# Designing a nanobody against an Imm1 family immunity protein

The target is an Imm1 family immunity protein from Pseudonocardiaceae. Its binding site spans strands and neighbouring loops, with a mix of hydrophobic, polar and charged side chains.

Target sequence: MSISGSVPISGHEQGGQSLTLDTVADVDQLVALLSEPTTHTATLETSRAAIDAHVQDGRGYLLYSGDEVFGYSIGDETSPAVESEVGFPAGAGLPIEQFRKALVEFVATEGRLPTSVPWRDAADLPAQP

Starting nanobody (VHH): QVQLVESGGGSVQAGGSLRLSCAASGYVGSIIFMGWFRQAPGKEREGVAALRVSIGATYYADSVKGRFTVSLDNAKNTVYLQMNSLKPEDTALYYCAANDGSGYSSDGRLKWNYWGQGTQVTVSA

Structure prediction before any mutation:
């Protein structure tokens, strides 16, 4: 039912904050937390899928890991790369509202690939021979 | 620090099977992804399979889907690549790799922080 989340935070006594996400309000709280400059890349997990989420300079970055799909969000082509724990390529940064909608969809569907954003392959795995 | 040691390579005839192992040691709790790559002579290194450790999700190159299976034994910190129905074009040096979530690749792909030495797989016609 609910999604478990972890948010690394610089200077935090426990290294970060754990969350349980079930509602739109929980996602809104997460987005607010990620918008703070001391936060790093959050991970939300179900038993079969994960999404890594990062906010930098007013843009949201996503990496999805699920059945058959392993991808970065495709956002504003001028968005810079993020050099964080997970790392995100240039061009992956979404407008915050689109980032939020994708996270709401991930939570509401219990881990399915959000259809509200486009995705690019994140693995160096050939699609066809 | 994480160290990766591959084993299980060898020579087989086409249609045969091999199982590769990759034992991880050191600070293995930091590993987010494990992967298998291969490089044939005169070719670029290519991804074969990957696994996200926390959830066991697996991903495969199209050329190996249905023939290769990646799996993880958490108790032994060992990832396996079961290779069935082997073909001569599977001949390559196979590498295990791991990502621990630090840094990124400048070409927009996942950074693989640790690599094993490789194990040779040779498939004769």
């Amino acid at each position: 039912m609910s999604i478990s989340g972890s948010v690394p935070i610089s200077g935090h006594e426990q290294g970060g904050q754990s969350l349980t996400l079930d509602t739109v309000a929980d996602v809104d709280q997460l987005v607010a937390l990620l918008s703070e400059p001391t936060t790093h890349t959050a991970t939300l997990e179900t038993s079969r899928a994960a999404i890594d989420a990062h906010v930098q300079d007013g843009r949201g970055y996503l990496l999805y890991s699920g059945d058959e799909v392993f991808g970065y969000s495709i956002g504003d082509e001028t968005s810079p790369a993020v050099e964080s724990e997970v790392g995100f390529p240039a061009g992956a940064g979404l407008p915050i509202e689109q980032f939020r909608k994708a996270l709401v969809e991930f939570v509401a569907t219990e881990g399915r690939l959000p259809t509200s954003v486009p995705w690019r392959d994140a693995a160096d795995l050939p699609a066809q021979p | 620090q994480v160290q990766l040691v591959e084993s299980g390579g060898g020579s087989v005839q086409a249609g045969g099977s091999l199982r590769l192992s990759c034992a991880a040691s050191g600070y293995v709790g930091s590993i987010i992804f494990m992967g298998w790559f291969r490089q044939a002579p005169g070719k670029e290194r290519e991804g074969v399979a990957a696994l996200r450790v926390s959830i066991g999700a697996t991903y495969y190159a199209d050329s190996v889907k249905g023939r290769f299976t990646v799996s993880l034994d958490n108790a032994k910190n060992t990832v396996y690549l079961q290779m069935n129905s082997l073909k001569p074009e599977d001949t390559a040096l196979y590498y295990c790799a791991a990502n621990d979530g630090s840094g990124y690749s400048s070409d927009g792909r996942l950074k693989w922080n640790y690599w094993g030495q490789g194990t040779q797989v040779t498939v004769s016609a």

All structures and binding outcomes here are computed predictions, not laboratory measurements. Residues are numbered sequentially along each chain rather than by an antibody convention. The starting nanobody is the current lead until a variant improves on it.

## Trial 1: L110S

What happens when the binder's CDR3 leucine 110 becomes a serine?

Result: Predicted binding is weaker, and the change is dropped. L110 rests against target F70, whereas the serine variant cannot be placed reliably. A small, polar side chain may give up useful hydrophobic contact.

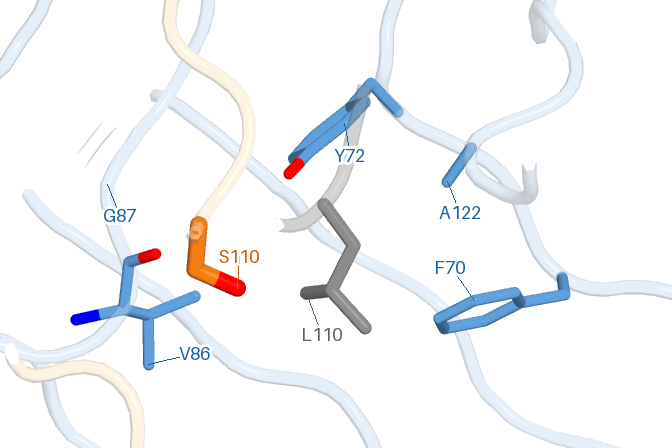
L110S overlaid on the earlier pose, with the old side chain in gray, the new one in orange and target residues including F70, Y72 and V86 in blue. In every panel, a dashed line is a polar contact in that particular model; the discussion ignores those that don't recur across predictions.

## Trial 2: I55W

How does tryptophan compare with isoleucine at CDR2 position 55?

Result: I55W is predicted to bind far worse, so isoleucine stays. I55 lies along target loop residues S47, R48 and A49, and with tryptophan no dependable binding arrangement emerges. The broad indole ring may not fit against this loop.

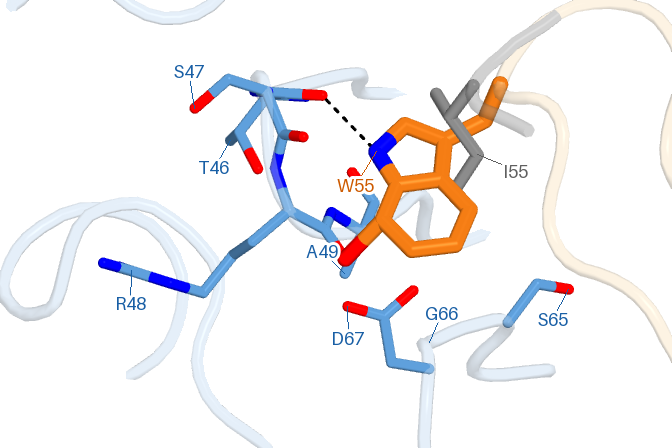
I55W beside target S47, R48 and A49.

## Trial 3: L110Y

What does an aromatic tyrosine do in place of the binder's L110?

Result: It underperforms in silico, and the current lead stands. Leucine touches target F70, but the tyrosine variant's placement is uncertain. Since serine also falls short, leucine's size and shape may suit this position.

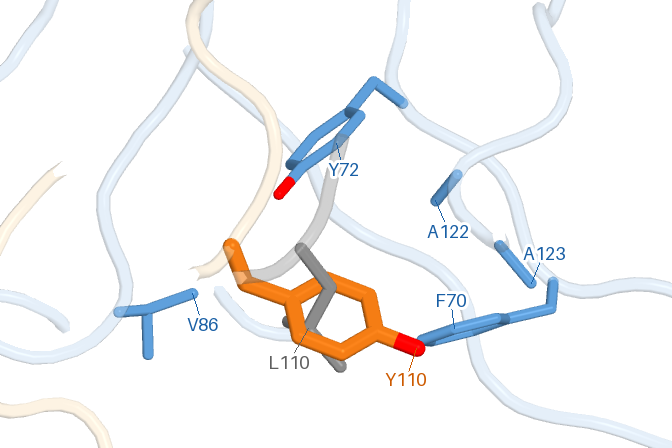
L110Y overlaid on the earlier pose, near target F70, Y72 and V86.

## Trial 4: Y59N

How does the design respond when CDR2 tyrosine 59 becomes asparagine?

Result: Predicted binding is far stronger, and this variant becomes the current lead. Y59 spreads over target G66, E68, V69 and F70 and hydrogen-bonds to the G66 backbone, while N59 keeps only the F70 contact. Elsewhere, binder I55 trades target S47 for A50, and binder L110 loses its contact with F70.

These contacts alone do not explain the gain. Perhaps the shorter side chain lets CDR2 settle more comfortably against the target.

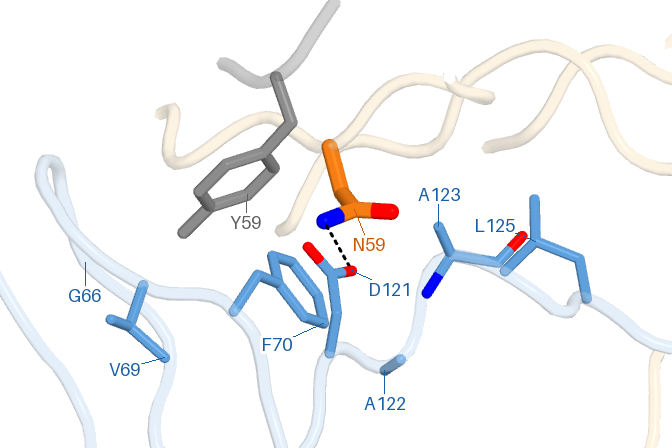
Y59N with target G66, V69 and F70.

## Trial 5: F33R

What follows from replacing CDR1 phenylalanine 33 with arginine?

Result: The change is expected to hurt greatly and is discarded. F33 sits against target L63 and F70, and the arginine variant has no well-defined placement. This hydrophobic patch probably offers little compensation for burying a charge.

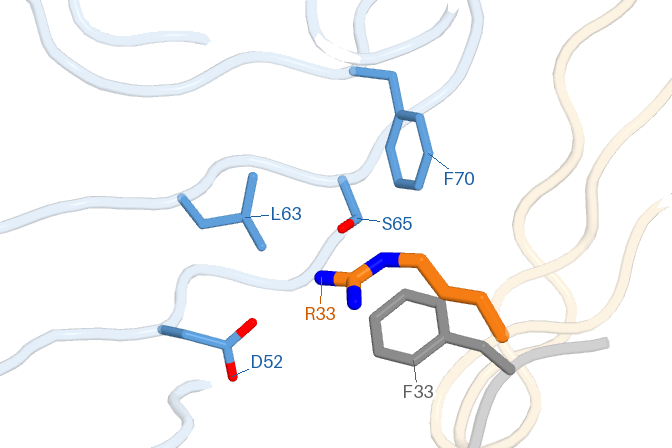
F33R among target D52, L63, S65 and F70.

## Trial 6: R52W

How does tryptophan fare in place of arginine at CDR2 position 52?

Result: R52W is predicted to bind much worse and is not kept. Binder R52 forms a salt bridge with target D52, hydrogen-bonds to target S65 and lies against A50 and S65. Tryptophan cannot supply the positive charge, which may be one reason its complex is poorly defined.

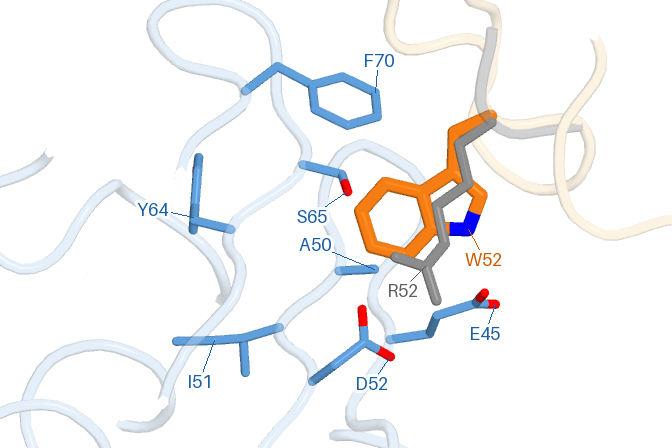
R52W overlaid on the earlier pose, with target A50, D52 and S65.

## Trial 7: I55L

What is the effect of exchanging CDR2 isoleucine 55 for its isomer, leucine?

Result: Predicted binding is far weaker, so I55 remains. In the current lead it touches target A49 and A50, while the leucine variant cannot be positioned with certainty. The two residues share size and hydrophobicity, so this result, together with I55W, suggests that isoleucine's branching close to the backbone matters.

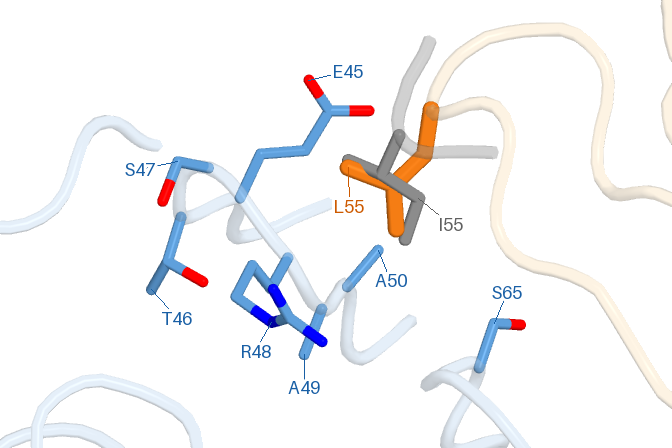
I55L near target E45, A49 and A50.

## Trial 8: L110Y

How does L110Y in CDR3 perform now that the binder carries N59?

Result: It again underperforms in silico and is set aside. L110 has no consistent target partner in the current lead, whereas Y110 reaches target Y72. The contacts do not account for the decline, but they show that an added contact need not improve a design.

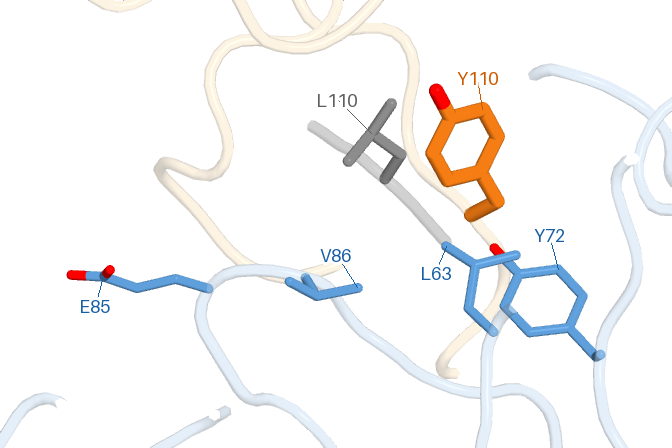
L110Y with target L63, Y72, E85 and V86.

## Trial 9: F33G

What happens when glycine replaces F33 in CDR1?

Result: The variant is predicted to bind far worse, and the current lead is unchanged. Glycine removes the ring that meets target L63 and F70, and the binder's placement becomes unclear. Lost hydrophobic contact is a likely cause, perhaps along with a more flexible loop.

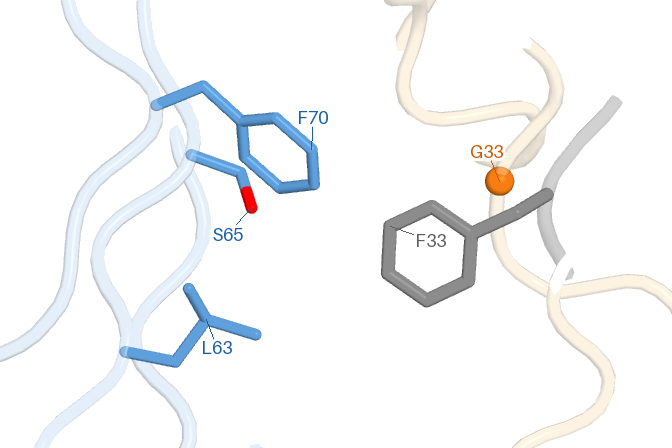
F33G beside target L63, S65 and F70.

## Trial 10: A57S

What comes of adding a hydroxyl to CDR2 through A57S?

Result: Predicted binding is about the same, so alanine is retained. A57 touches target G66, and serine reaches D67 as well. Hydrogen bonds also appear from the backbone of binder G101 to that of target G87, and from the backbone of binder D107 to target R120. These additions bring no clear advantage, possibly because polar groups must give up bonds to water to make them.

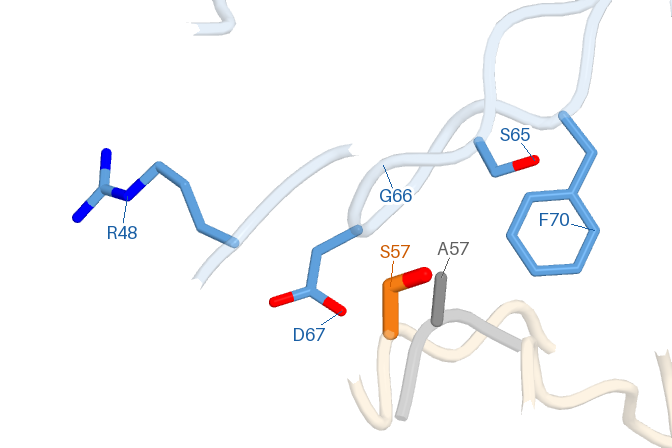
A57S next to target G66 and D67.

## Trial 11: F33W

How does a larger aromatic residue, tryptophan, compare with the binder's F33?

Result: F33W underperforms by a wide margin in silico and is dropped. Phenylalanine fits against target L63 and F70, but tryptophan yields no trustworthy arrangement. Its fused rings may be too wide for the available space.

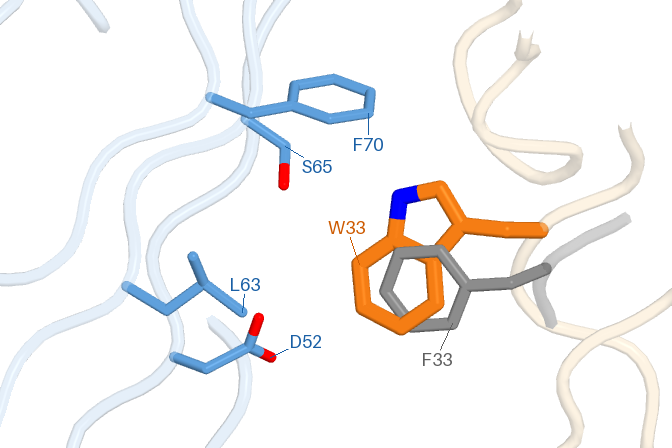
F33W with target D52, L63, S65 and F70.

## Trial 12: R52F

What does phenylalanine do in place of the binder's R52?

Result: It is expected to hurt severely, so arginine stays. A nonpolar ring can reproduce neither the salt bridge to target D52 nor the hydrogen bond to target S65. Those losses plausibly explain why the variant has no clear position on the target.

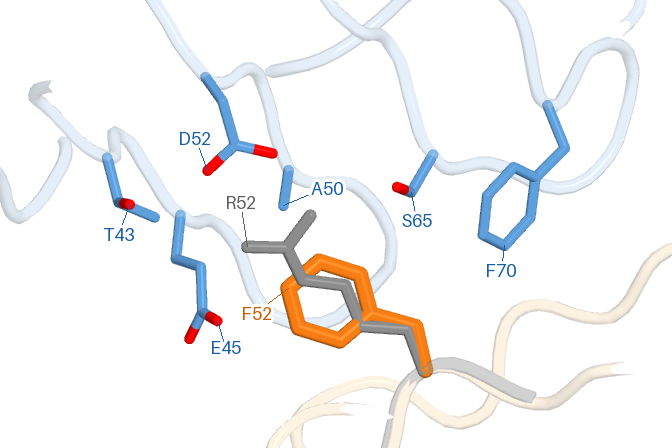
R52F overlaid on the earlier pose, near target E45, D52 and S65.

## Trial 13: R52K

How does lysine, which is also positively charged, compare with the binder's R52?

Result: Predicted binding is much weaker, and the change is rejected. K52 keeps the salt bridge to target D52 and touches target S65 and F70, but lacks arginine's S65 hydrogen bond and A50 contact. Charge alone seems insufficient. Arginine's flat guanidinium group can probably serve several partners in a way that lysine's amine cannot.

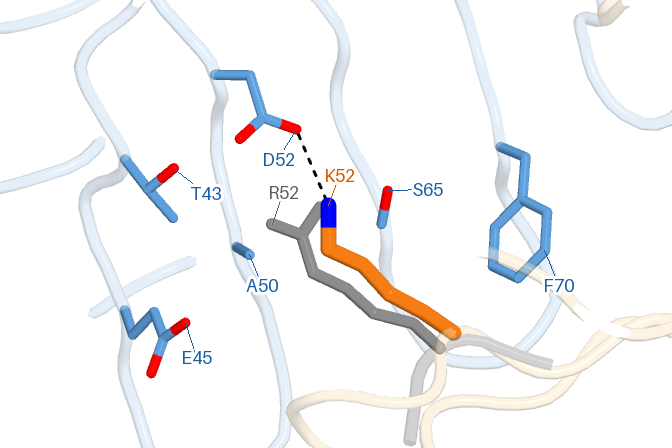
R52K among target A50, D52, S65 and F70.

## Trial 14: R52Y

What happens when tyrosine takes the place of R52 in CDR2?

Result: R52Y is predicted to bind far worse, leaving the current lead in place. Arginine engages target A50, D52 and S65, whereas the tyrosine complex is too uncertain to interpret. A neutral hydroxyl on a rigid ring apparently cannot replace arginine's combination of charge and hydrogen-bond geometry.

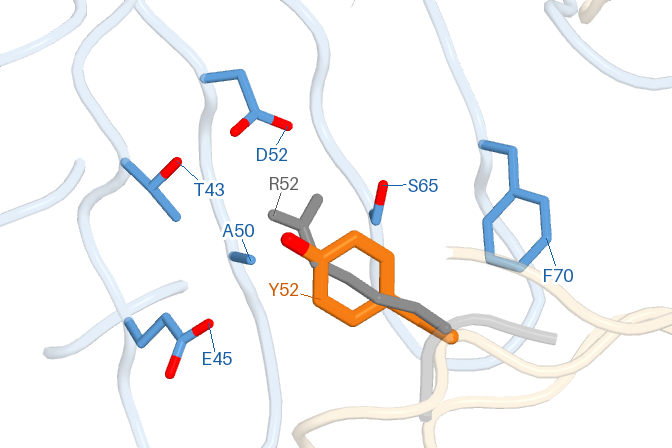
R52Y with target A50, D52 and S65.

## Trial 15: F33Y

What is the effect of changing F33 in CDR1 to tyrosine?

Result: The change is expected to help, and it joins Y59N in the current lead. Y33 preserves the contacts with target L63 and F70, and it also touches and hydrogen-bonds to target S65. Unlike arginine, glycine or tryptophan, tyrosine keeps the single six-membered ring, which probably maintains the fit while its hydroxyl finds a partner.

CDR3 gains hydrogen bonds too: binder G101 to target G87, binder Y104 to target E83, and binder D107 to target R120. The G101 and D107 backbone bonds also appear with A57S without benefit, so they are less likely to explain the gain.

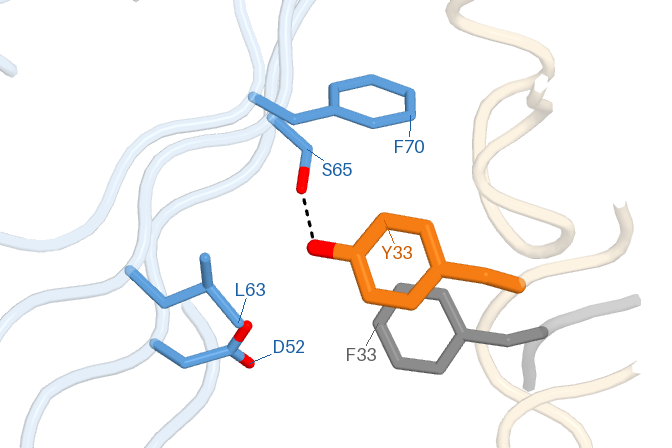
F33Y beside target L63, S65 and F70.

## Trial 16: G108L

How does the design respond to leucine in place of CDR3 glycine 108?

Result: Predicted binding is far weaker, so glycine is kept. G108 only grazes target Y72, P89 and R120, and the leucine variant cannot be seated reliably. There may be no room for a large side chain, or the loop may need a backbone shape that favors glycine.

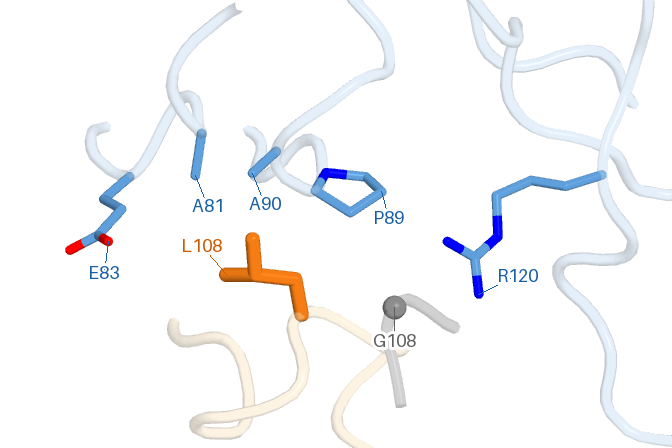
G108L overlaid on the earlier pose, with target E83, P89 and R120.

## Trial 17: Y104L

What follows when CDR3 tyrosine 104 becomes leucine?

Result: Y104L outperforms the current lead in silico and is carried forward. Y104 contacts target A81, E83, G87, F88 and P89, with a hydrogen bond to E83, while L104 keeps only F88 and P89. Binder G101 loses its backbone bond to target G87, and binder Y33 is less snug against target S65 but keeps that hydrogen bond.

The lost contacts leave the improvement unexplained. One possibility is that a compact, nonpolar side chain better matches the hydrophobic surface of target F88 and P89.

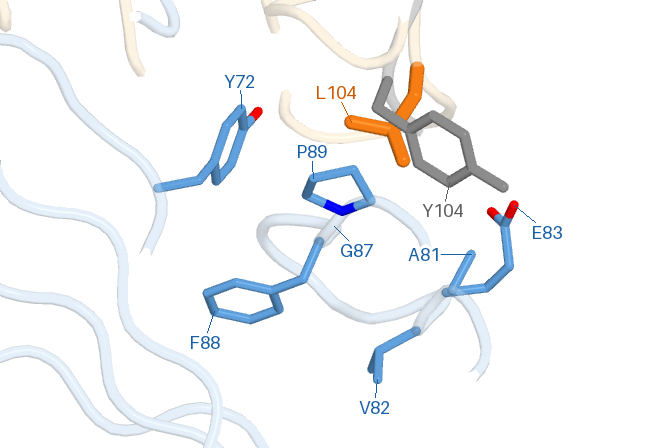
Y104L near target E83, G87, F88 and P89.

## The final design: F33Y/Y59N/Y104L

The best design overall carries F33Y/Y59N/Y104L. It is predicted to bind far better than the starting nanobody, and its interface is modelled with confidence.

Final sequence: QVQLVESGGGSVQAGGSLRLSCAASGYVGSIIYMGWFRQAPGKEREGVAALRVSIGATNYADSVKGRFTVSLDNAKNTVYLQMNSLKPEDTALYYCAANDGSGLSSDGRLKWNYWGQGTQVTVSA

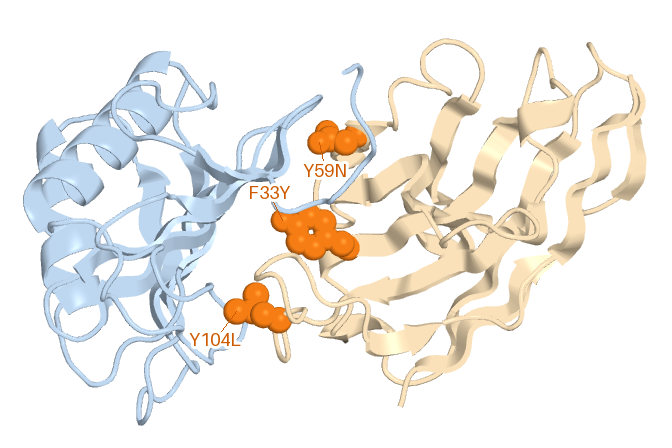
The whole final complex, with the target in pale blue, the binder in pale orange and the side chains changed by F33Y/Y59N/Y104L as orange spheres.

## What this target wants from a binder

The predictions favor a close fit around target F70, which binder Y33, A50, R52 and N59 all touch in the final model. At binder position 33 they favor a single aromatic ring, preferably tyrosine with its hydrogen bond to target S65. Position 52 calls for arginine, which engages both target D52 and S65. At 59, asparagine is much preferred to tyrosine, and in the final model it hydrogen-bonds to the backbone of target G66, V69 and F70.

Around this core, the predictions favor isoleucine at binder position 55 against target A49 and A50, leucine at 104 against target F88 and P89, glycine at 108 and leucine at 110. Other modelled interactions, untested by any change, include hydrogen bonds from binder S54 to target E45 and from binder D62 to target P126 and Q128. Salt bridges also link binder K65 to target E68 and binder R109 to target D124.

The changes to avoid are aromatic residues or lysine at binder position 52, arginine, glycine or tryptophan at 33, leucine or tryptophan at 55, and leucine at 108, all of which sharply weaken predicted binding. Serine or tyrosine at 110 carries a smaller penalty. Overall, the predictions appear to favor side-chain shape and well-placed polar groups over sheer bulk or extra contacts.